Interviewer: The target is an ABM domain-containing protein from Eubacteriales: MIIAITSFKTKPGQRSEFVELAQDCIKGTHAEKGNVMYEALLAPEDENTVFYIEQWENLETAVAHLQAPHYLAFSQKSVELRVGEPKVELFNAEKLTPEDFRKIFDNIPKTK

The starting nanobody, numbered sequentially along its chain: QVQLVESGGGLVQAGGSLRLSCAASGSISGANLLGWYRQAPGKQRELVAAIIVGDYILYADSVKGRFTLSRDNAKNTVYLQMNSLKPEDTAVYYCNVVLSLSYWGQGTQVTVSS

Predicted starting complex, target first:
């Protein structure tokens, strides 16, 4: 699966408007094939930063998101509210199960 | 309006190489996505390779290690170097550039004979 962590910098005082503008994009993204998670997160200590945490089933569905009308509309409209380009970090990841955790703990070397 | 023109397709023997080019009529330096899709007869169009925001280069599993995506911003051109070609790579290859809108080329045929 694909995990994306995206950060935006907003112009001073524009974070609330940026998040409001993003709502149609978030709602549309939840309906996309292969979207598992798509959430905007606010950094309480930095009023001009918005993070997005995304999870996609695979690479093809993650990239298809960049074609979606709700994404393109948000990307165009948000230019006036943001500073520079978003920072994007992508991960190819596997979700661990409770059994995977149990095996990890069982194999931890015991001290004393 | 951005125009995209693909070139470099053709007929090649299995194991051979081709280099596709996609020339854009405008700047590609600010694009959200620069890439290639392909469509074989009777199949859906599928992603082959893309450069996306953050300068990540992504490849479909079926082409990873064989294909190399690159760009030349001065020439507004995207390249796909295709090595170790297989008959399964036979398709029409489409250039895609996403700016404020999604733009597509007309496609270039790649045929890999056994």
């Amino acid at each position: 699966m694909i995990i994306a962590i995206t950060s935006f910098k907003t112009k001073p005082g524009q974070r609330s408007e940026f998040v409001e503008l993003a709502q149609d994009c978030i709602k549309g993204t939840h309906a996309e094939k292969g979207n598992v998670m798509y959430e905007a997160l606010l950094a309480p200590e930095d009023e001009n930063t918005v993070f997005y945490i995304e999870q996609w089933e695979n690479l093809e569905t993650a990239v298809a998101h960049l074609q979606a009308p709700h994404y393109l509309a948000f990307s165009q409209k948000s230019v006036e509210l943001r500073v520079g380009e978003p920072k994007v970090e992508l991960f190819n990841a596997e979700k661990l199960t409770p059994e995977d955790f149990r095996k990890i703990f069982d194999n931890i070397p015991k001290t004393k | 309006q951005v125009q995209l023109v693909e070139s470099g397709g053709g007929l090649v023997q299995a194991g051979g190489s081709l280099r596709l080019s996609c020339a854009a009529s405008g700047s590609i330096s600010g694009a959200n996505l620069l890439g290639w899709y392909r469509q074989a007869p009777g199949k859906q169009r599928e992603l082959v390779a893309a450069i996306i925001v953050g300068d990540y280069i992504l490849y479909a599993d079926s082409v990873k290690g064989r294909f190399t995506l690159s760009r030349d911003n001065a020439k507004n051109t995207v390249y796909l170097q295709m090595n170790s070609l297989k008959p399964e790579d036979t398709a029409v290859y489409y250039c895609n550039v996403v700016l404020s809108l999604s733009y597509w080329g007309q496609g270039t045929q790649v045929t890999v004979s056994s």

Designer: Every structure and outcome here is a computed prediction, and none is a laboratory measurement.

Interviewer: The first design swaps the binder's leucine 99 to glycine in CDR3, where it only grazes the target's Leu72. Does that affect predicted binding?

Designer: It doesn't appear to. Gly99 just brushes the target's Ser75, and the leucine probably had little to contribute. The starting design stays the baseline.

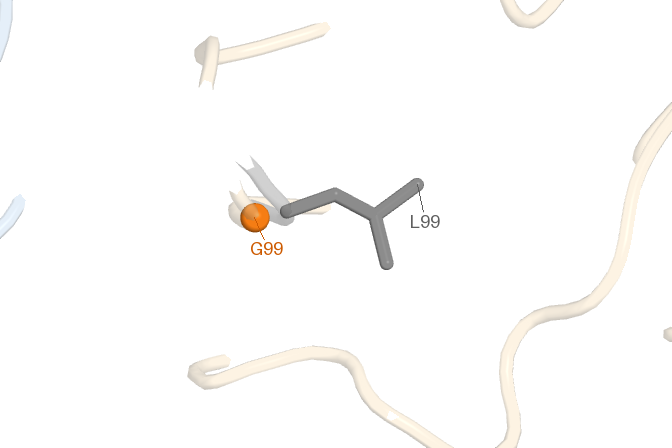
Leucine 99 to glycine, with the old binder overlaid on the new pose: old side chains are gray, new ones orange and target residues blue, though none is near enough to draw here. Each close-up shows one of several predicted models, with close polar atoms joined by dashes; the text goes by what most predictions agree on, which may be fewer bonds.

Interviewer: In CDR1, Asn32 lies loosely against the target's Leu66, Tyr71 and Ser75. Predict the consequence of asparagine 32 to leucine.

Designer: Probably stronger engagement, and this becomes the baseline. Leu32 packs against the target's Leu66 and Pro86, nonpolar partners that likely suit it better than they suit an amide. The pose also shifts, rearranging several CDR2 contacts, so the gain may not be entirely local.

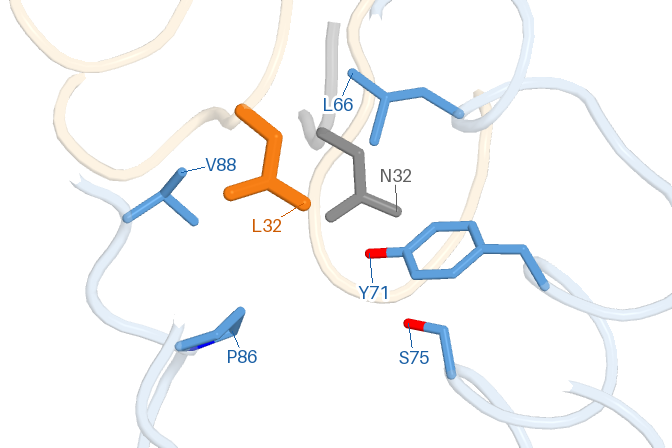
Asparagine 32 to leucine, with target Leu66, Tyr71, Ser75, Pro86 and Val88.

Interviewer: How would you classify isoleucine 52 to leucine together with asparagine 96 to proline? Ile52, in CDR2, rests on the target's Val63, and Asn96, in CDR3, hydrogen-bonds to its Gln67.

Designer: Strongly affinity-reducing, by prediction, so both are dropped. No reliable pose emerges. Proline cannot make that side-chain hydrogen bond and may distort the loop's base, but the two swaps can't be judged separately.

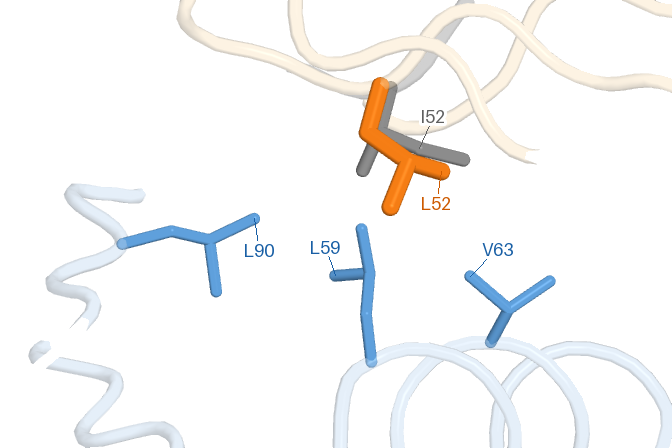
Isoleucine 52 to leucine, with target Leu59, Val63 and Leu90.

Interviewer: Ser100 in CDR3 makes a backbone hydrogen bond to the target's Ser75. Can serine 100 to arginine out-bind the baseline?

Designer: No, it is predicted to fall short, and serine stays. Arg100 gains a salt bridge to the target's Glu85 and a backbone bond to its Arg82, but also brings two positive charges close together. Elsewhere, the binder's Tyr56 loses its bond to the target's Leu90 backbone. Repulsion and disturbed contacts may outweigh the salt bridge.

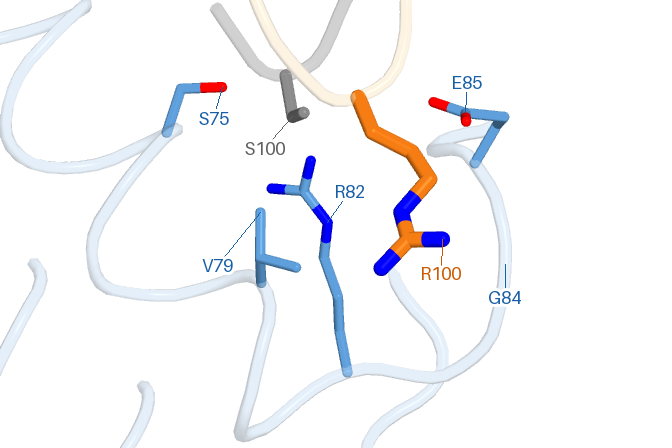
Serine 100 to arginine, with target Ser75, Val79, Arg82, Gly84 and Glu85.

Interviewer: Its neighbor Leu101 leans on the target's Gln76. Does leucine 101 to glycine make a better binder?

Designer: No, it's no different in the model, so the baseline holds. Gly101 hardly reaches the target, but the binder's Ser100 gains a backbone-to-backbone bond with Gln76, which may offset the lost packing.

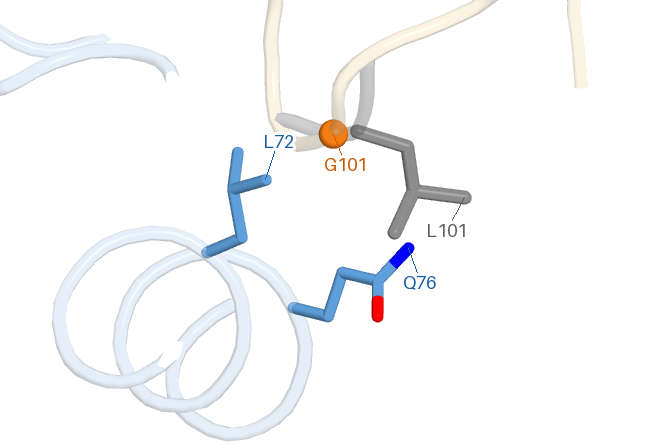
Leucine 101 to glycine, with target Leu72 and Gln76.

Interviewer: Back to Leu32, which sits against the target's Leu66 and Pro86. Tell me whether leucine 32 to valine affects binding.

Designer: Not appreciably, as modelled, and leucine stays. The shorter valine gives up Pro86 but keeps Leu66, which suggests that nonpolar contact with Leu66 matters more than reach.

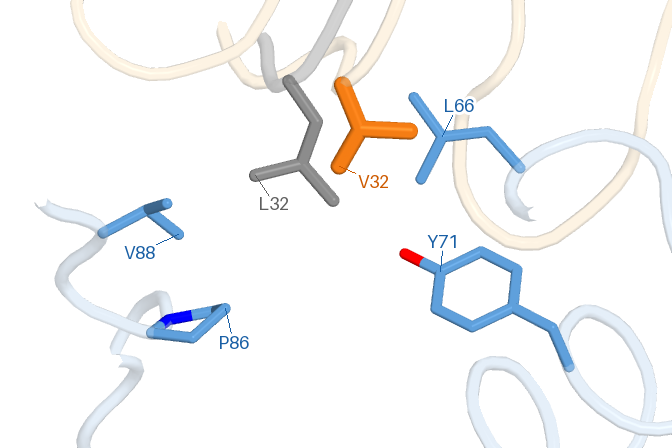
Leucine 32 to valine, with target Leu66, Tyr71, Pro86 and Val88.

Interviewer: What do you predict for valine 53 to serine plus serine 100 to glycine? Val53, in CDR2, packs on the target's Val88, and Ser100 has its backbone bond to Ser75.

Designer: Probably stronger engagement, and both enter the baseline. Ser53 keeps the packing and adds a hydrogen bond to the backbone of Val88. Gly100 makes backbone bonds to both Ser75 and Glu85, while the binder's Leu32 now meets the target's Tyr71 and its Leu99 meets Glu85. A hydroxyl suits an exposed strand backbone, and glycine may let the loop settle closer, but neither swap can take sole credit.

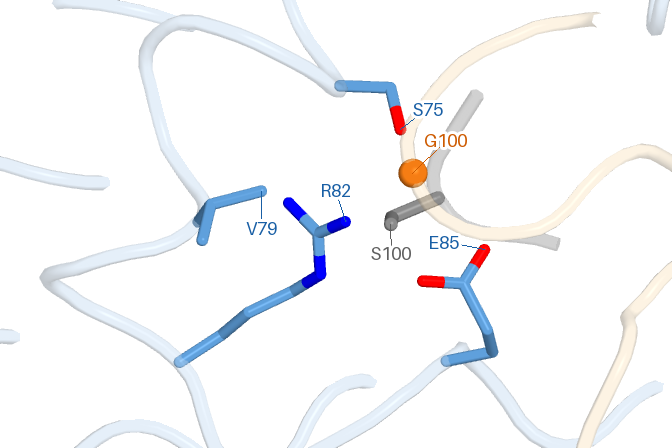
Serine 100 to glycine, with target Ser75, Val79, Arg82 and Glu85.

Interviewer: Ser102 in CDR3 hydrogen-bonds to the target's Gln67 and touches its Leu72. How do you classify serine 102 to alanine?

Designer: Sharply affinity-reducing in the prediction, so it is discarded. Ala102 makes only glancing contacts along the target's helical surface. The swap removes just a hydroxyl, which points to the Gln67 bond as an anchor.

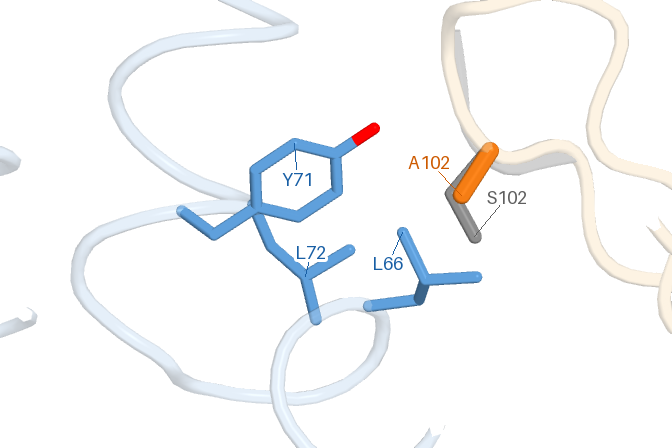
Serine 102 to alanine, with the old binder overlaid on the new pose, beside target Leu66, Tyr71 and Leu72.

Interviewer: Tyr56 in CDR2 lies across the target's Glu89 and Leu90 and bonds to the Leu90 backbone. Can tyrosine 56 to asparagine out-bind the baseline?

Designer: Yes, it is expected to, and it becomes the new baseline. Asn56 still touches Leu90 but bonds to the backbone of Val88 instead. The binder's Ile52 also trades the target's Val63 for Val88. A compact amide seems to fit this strand better than a large ring.

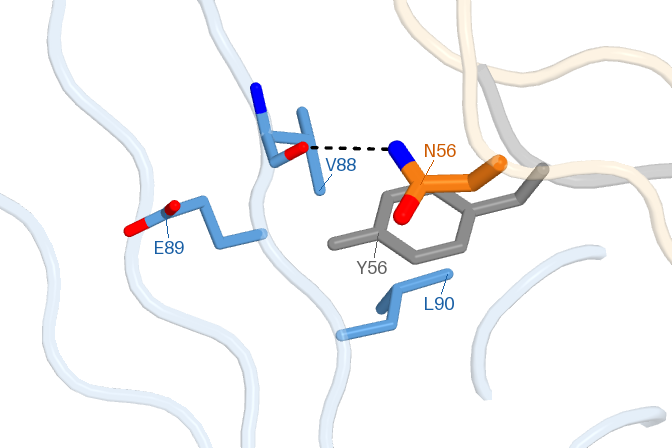
Tyrosine 56 to asparagine, with target Val88, Glu89 and Leu90.

Interviewer: Does serine 102 to arginine improve the binder? The serine still contacts the target's Gln67 and Leu72.

Designer: No, the prediction is much worse, and serine stays. The model can't place the binder with confidence. Arginine can donate hydrogen bonds, but it is probably too long for the space serine fills.

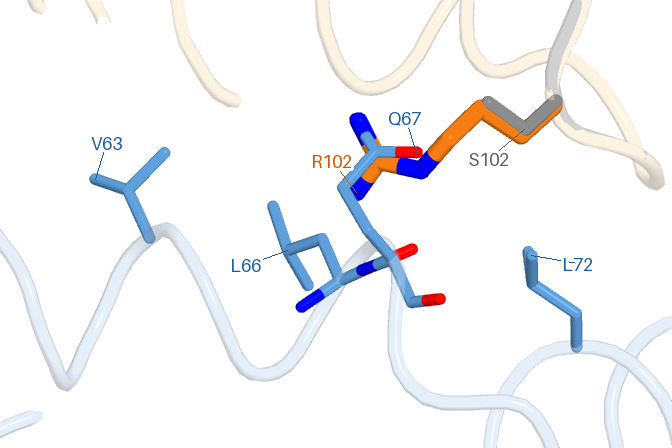
Serine 102 to arginine, overlaid on the earlier pose, with target Val63, Leu66, Gln67 and Leu72.

Interviewer: Ser53 touches the target's Lys87 and Val88 and bonds to the Val88 backbone. Does serine 53 to aspartate affect binding?

Designer: It seems to: predicted binding weakens greatly, so the swap is dropped. Asp53 keeps both Val88 interactions and loses only the Lys87 contact, which hardly explains so large a fall. Partly burying a negative charge may be the cost.

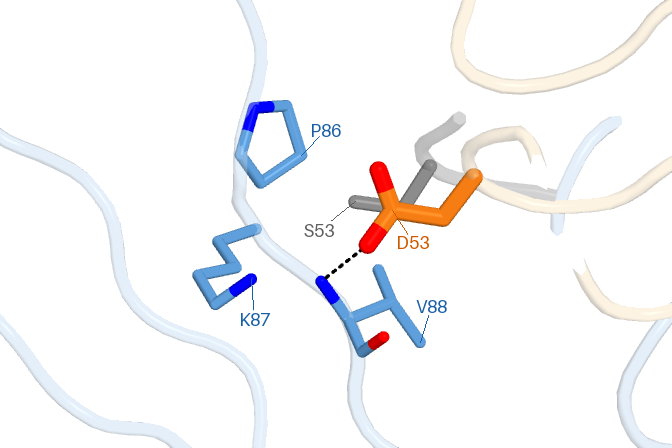
Serine 53 to aspartate, with target Pro86, Lys87 and Val88.

Interviewer: Leu58 in CDR2 rests on the target's Leu59. Predict the effect of leucine 58 to isoleucine.

Designer: Probably no change in engagement, and leucine remains. Ile58 makes the same contact, as befits an equally large, equally nonpolar side chain.

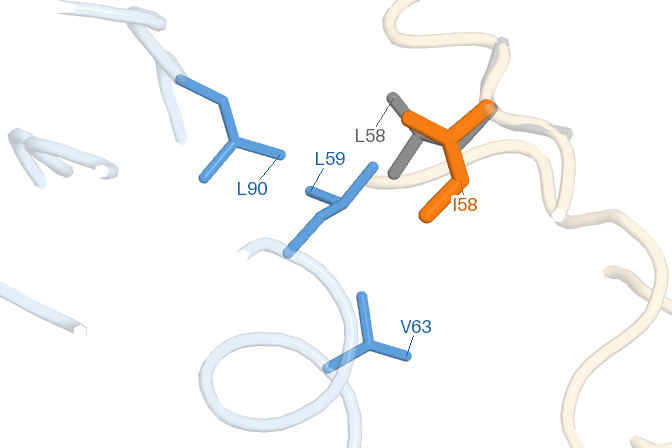
Leucine 58 to isoleucine, with target Leu59, Val63 and Leu90.

Interviewer: Now classify leucine 58 to isoleucine combined with serine 102 to histidine. The old residues contact the target's Leu59, and its Gln67 and Leu72, respectively.

Designer: Predicted to be heavily affinity-reducing, so neither is kept. There is no trustworthy pose. Since Ile58 alone is neutral, histidine is the likely cause. With alanine and arginine also faring badly, position 102 appears to need both small size and hydrogen bonding.

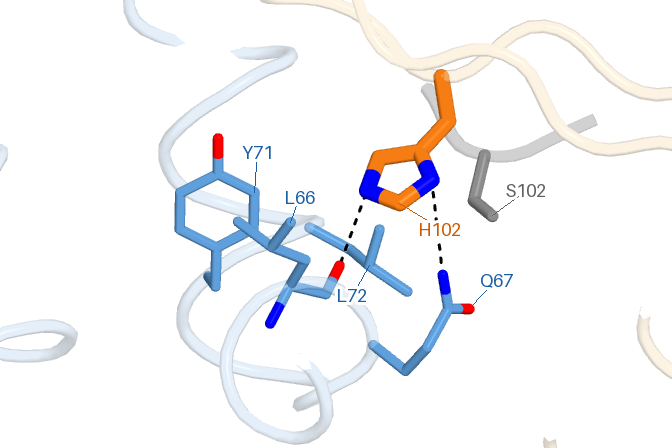
Serine 102 to histidine, with target Leu66, Gln67, Tyr71 and Leu72.

Interviewer: Gly100 makes backbone bonds to the target's Ser75 and Glu85. Can glycine 100 to asparagine out-bind the baseline?

Designer: No, it falls far short in the model, and glycine stays. Asn100 loses both bonds and rests on the target's Val79. Farther away, the binder's Ile52 and Asn56 lose their hold on Val88. As with arginine, a larger side chain here seems to unsettle the wider interface.

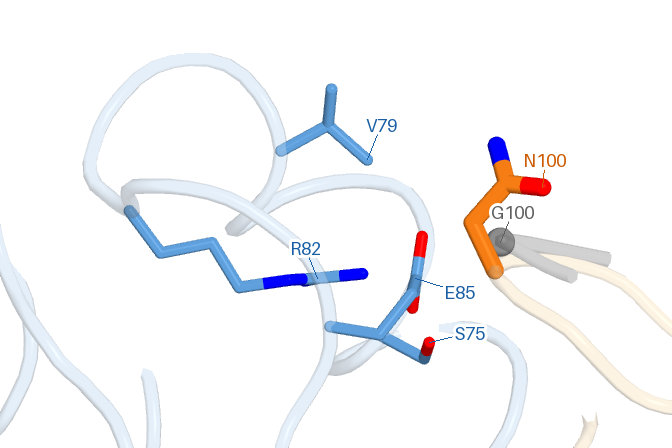
Glycine 100 to asparagine, with target Ser75, Val79, Arg82 and Glu85.

Interviewer: Val98 in CDR3 only skims the target's Leu66, Gln67, Leu72 and Glu85. Does valine 98 to asparagine make a better binder?

Designer: No, a far worse one by prediction, so valine stays. Asn98 gains a hydrogen bond to the target's Tyr71, but the pose moves and the binder's Leu32 loses Leu66, Tyr71 and Glu85. Despite its light contacts, valine may support the loop and suit these partly nonpolar surroundings.

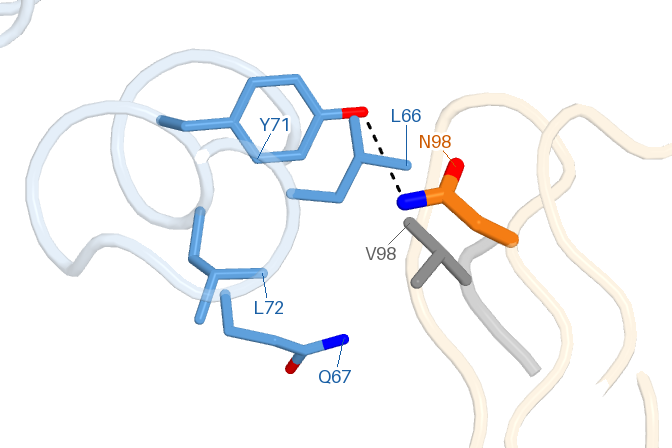
Valine 98 to asparagine, with target Leu66, Gln67, Tyr71 and Leu72.

Interviewer: Leu33 in CDR1 packs on the target's Leu66, and Leu58 on its Leu59. Tell me whether leucine 33 to isoleucine with leucine 58 to methionine affects binding.

Designer: It seems to: modelled binding weakens, and the baseline stands. Both contacts survive, and the binder's Met58 and Ile52 even gain the target's Val63. The contacts don't account for the decline, and I can't assign it to either swap.

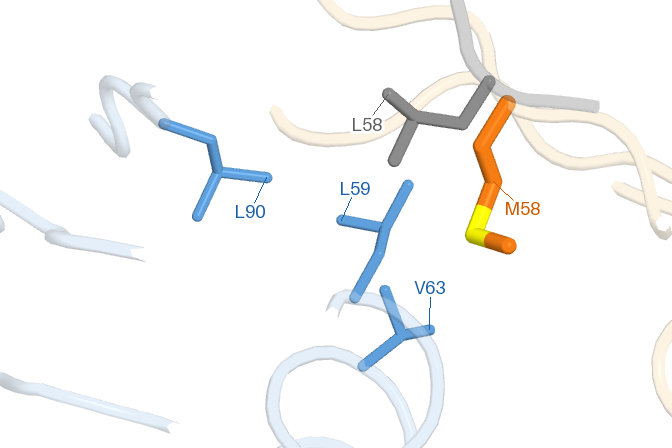
Leucine 58 to methionine, with target Leu59, Val63 and Leu90.

Interviewer: What follows from asparagine 96 to glutamate with valine 98 to glutamate? Asn96 bonds to the target's Gln67, and Val98 lies lightly beside Leu66, Gln67, Leu72 and Glu85.

Designer: Probably much weaker engagement, so both are set aside. No dependable complex is predicted. Two negative charges would be costly to bury here, and the target's Glu85 might repel them, though their separate effects are unknown.

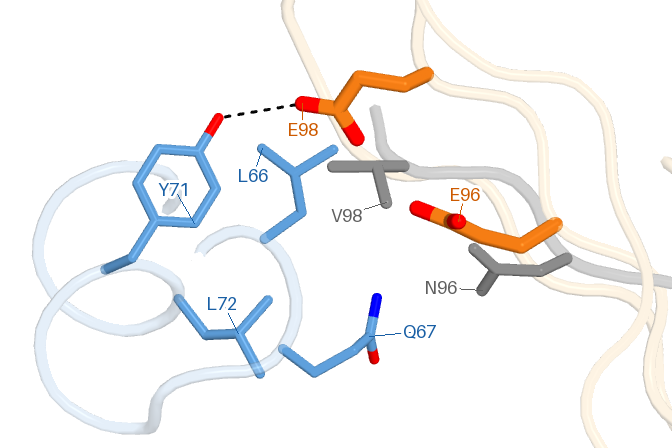
Asparagine 96 to glutamate and valine 98 to glutamate, with target Leu66, Gln67, Tyr71 and Leu72.

Interviewer: Classify leucine 101 to histidine, at the position that leans on the target's Gln76.

Designer: Neutral, as computed, so leucine is retained. His101 keeps the packing and adds a hydrogen bond to Gln76. Glycine is neutral too, so this position is probably forgiving, and the new bond may merely replace one with water.

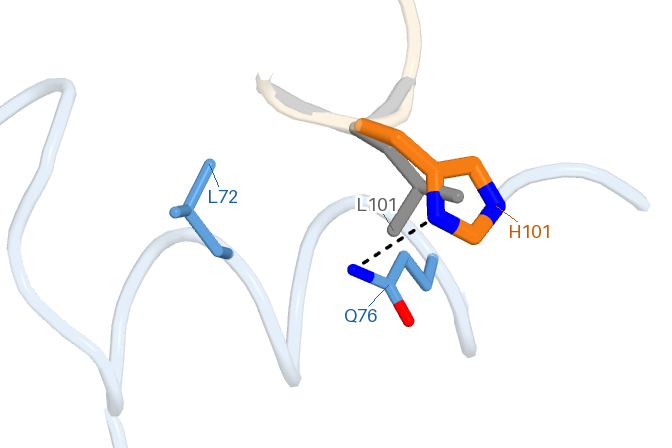
Leucine 101 to histidine, with target Leu72 and Gln76.

Interviewer: Ile52 now packs against the target's Val88. Can isoleucine 52 to aspartate out-bind the baseline?

Designer: No, it is predicted to fall far short, and isoleucine stays. The model finds no convincing pose, likely because a carboxylate is poorly accommodated against a nonpolar surface.

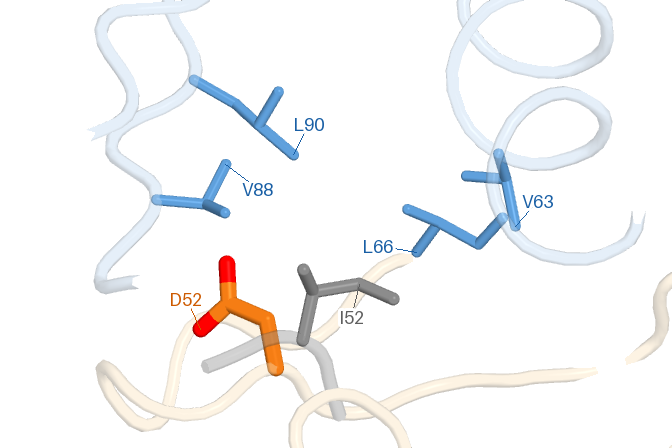
Isoleucine 52 to aspartate, overlaid on the earlier pose, with target Val63, Leu66, Val88 and Leu90.

Interviewer: Which design comes out best overall?

Designer: The one carrying asparagine 32 to leucine, valine 53 to serine, tyrosine 56 to asparagine and serine 100 to glycine. It is predicted to bind far better than the start, with a confidently modelled interface.

Its sequence is: QVQLVESGGGLVQAGGSLRLSCAASGSISGALLLGWYRQAPGKQRELVAAIISGDNILYADSVKGRFTLSRDNAKNTVYLQMNSLKPEDTAVYYCNVVLGLSYWGQGTQVTVSS

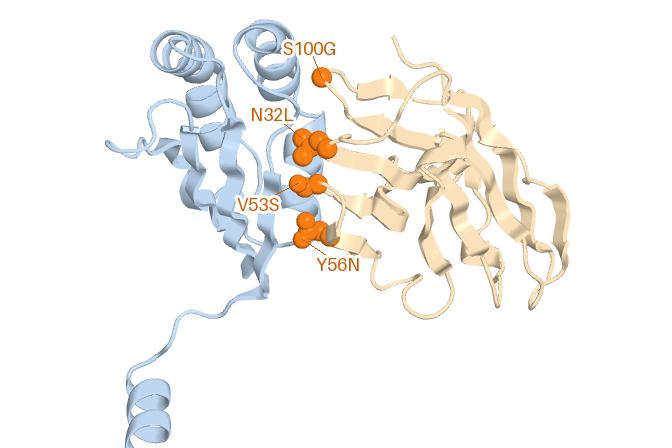
The final complex, with the target pale blue, the binder pale orange and the changed side chains as orange spheres.

Interviewer: So what does this target want from a binder?

Designer: The predictions favor nonpolar packing combined with compact hydrogen-bonding groups. Leucine or valine at binder position 32 covers the target's Leu66, alongside Leu33. Ile52 meets the target's Val88, and leucine or isoleucine at 58 meets its Leu59. The small, uncharged Ser53 and Asn56 bond to the Val88 backbone.

In CDR3, the predictions favor Ser102, whose bond to the target's Gln67 is joined by bonds from the binder's Asn96 and framework Tyr37. They also favor valine at 98 and glycine at 100, whose backbone reaches the target's Ser75 and Glu85. Positions 99 and 101 look tolerant in the swaps tried.

They disfavor negative charge at 52 or 53, glutamates at 96 and 98 together, asparagine at 98, larger side chains at 100, and either enlarging Ser102 or removing its hydroxyl. An added hydrogen bond or salt bridge is not expected to help if it displaces the contacts already there.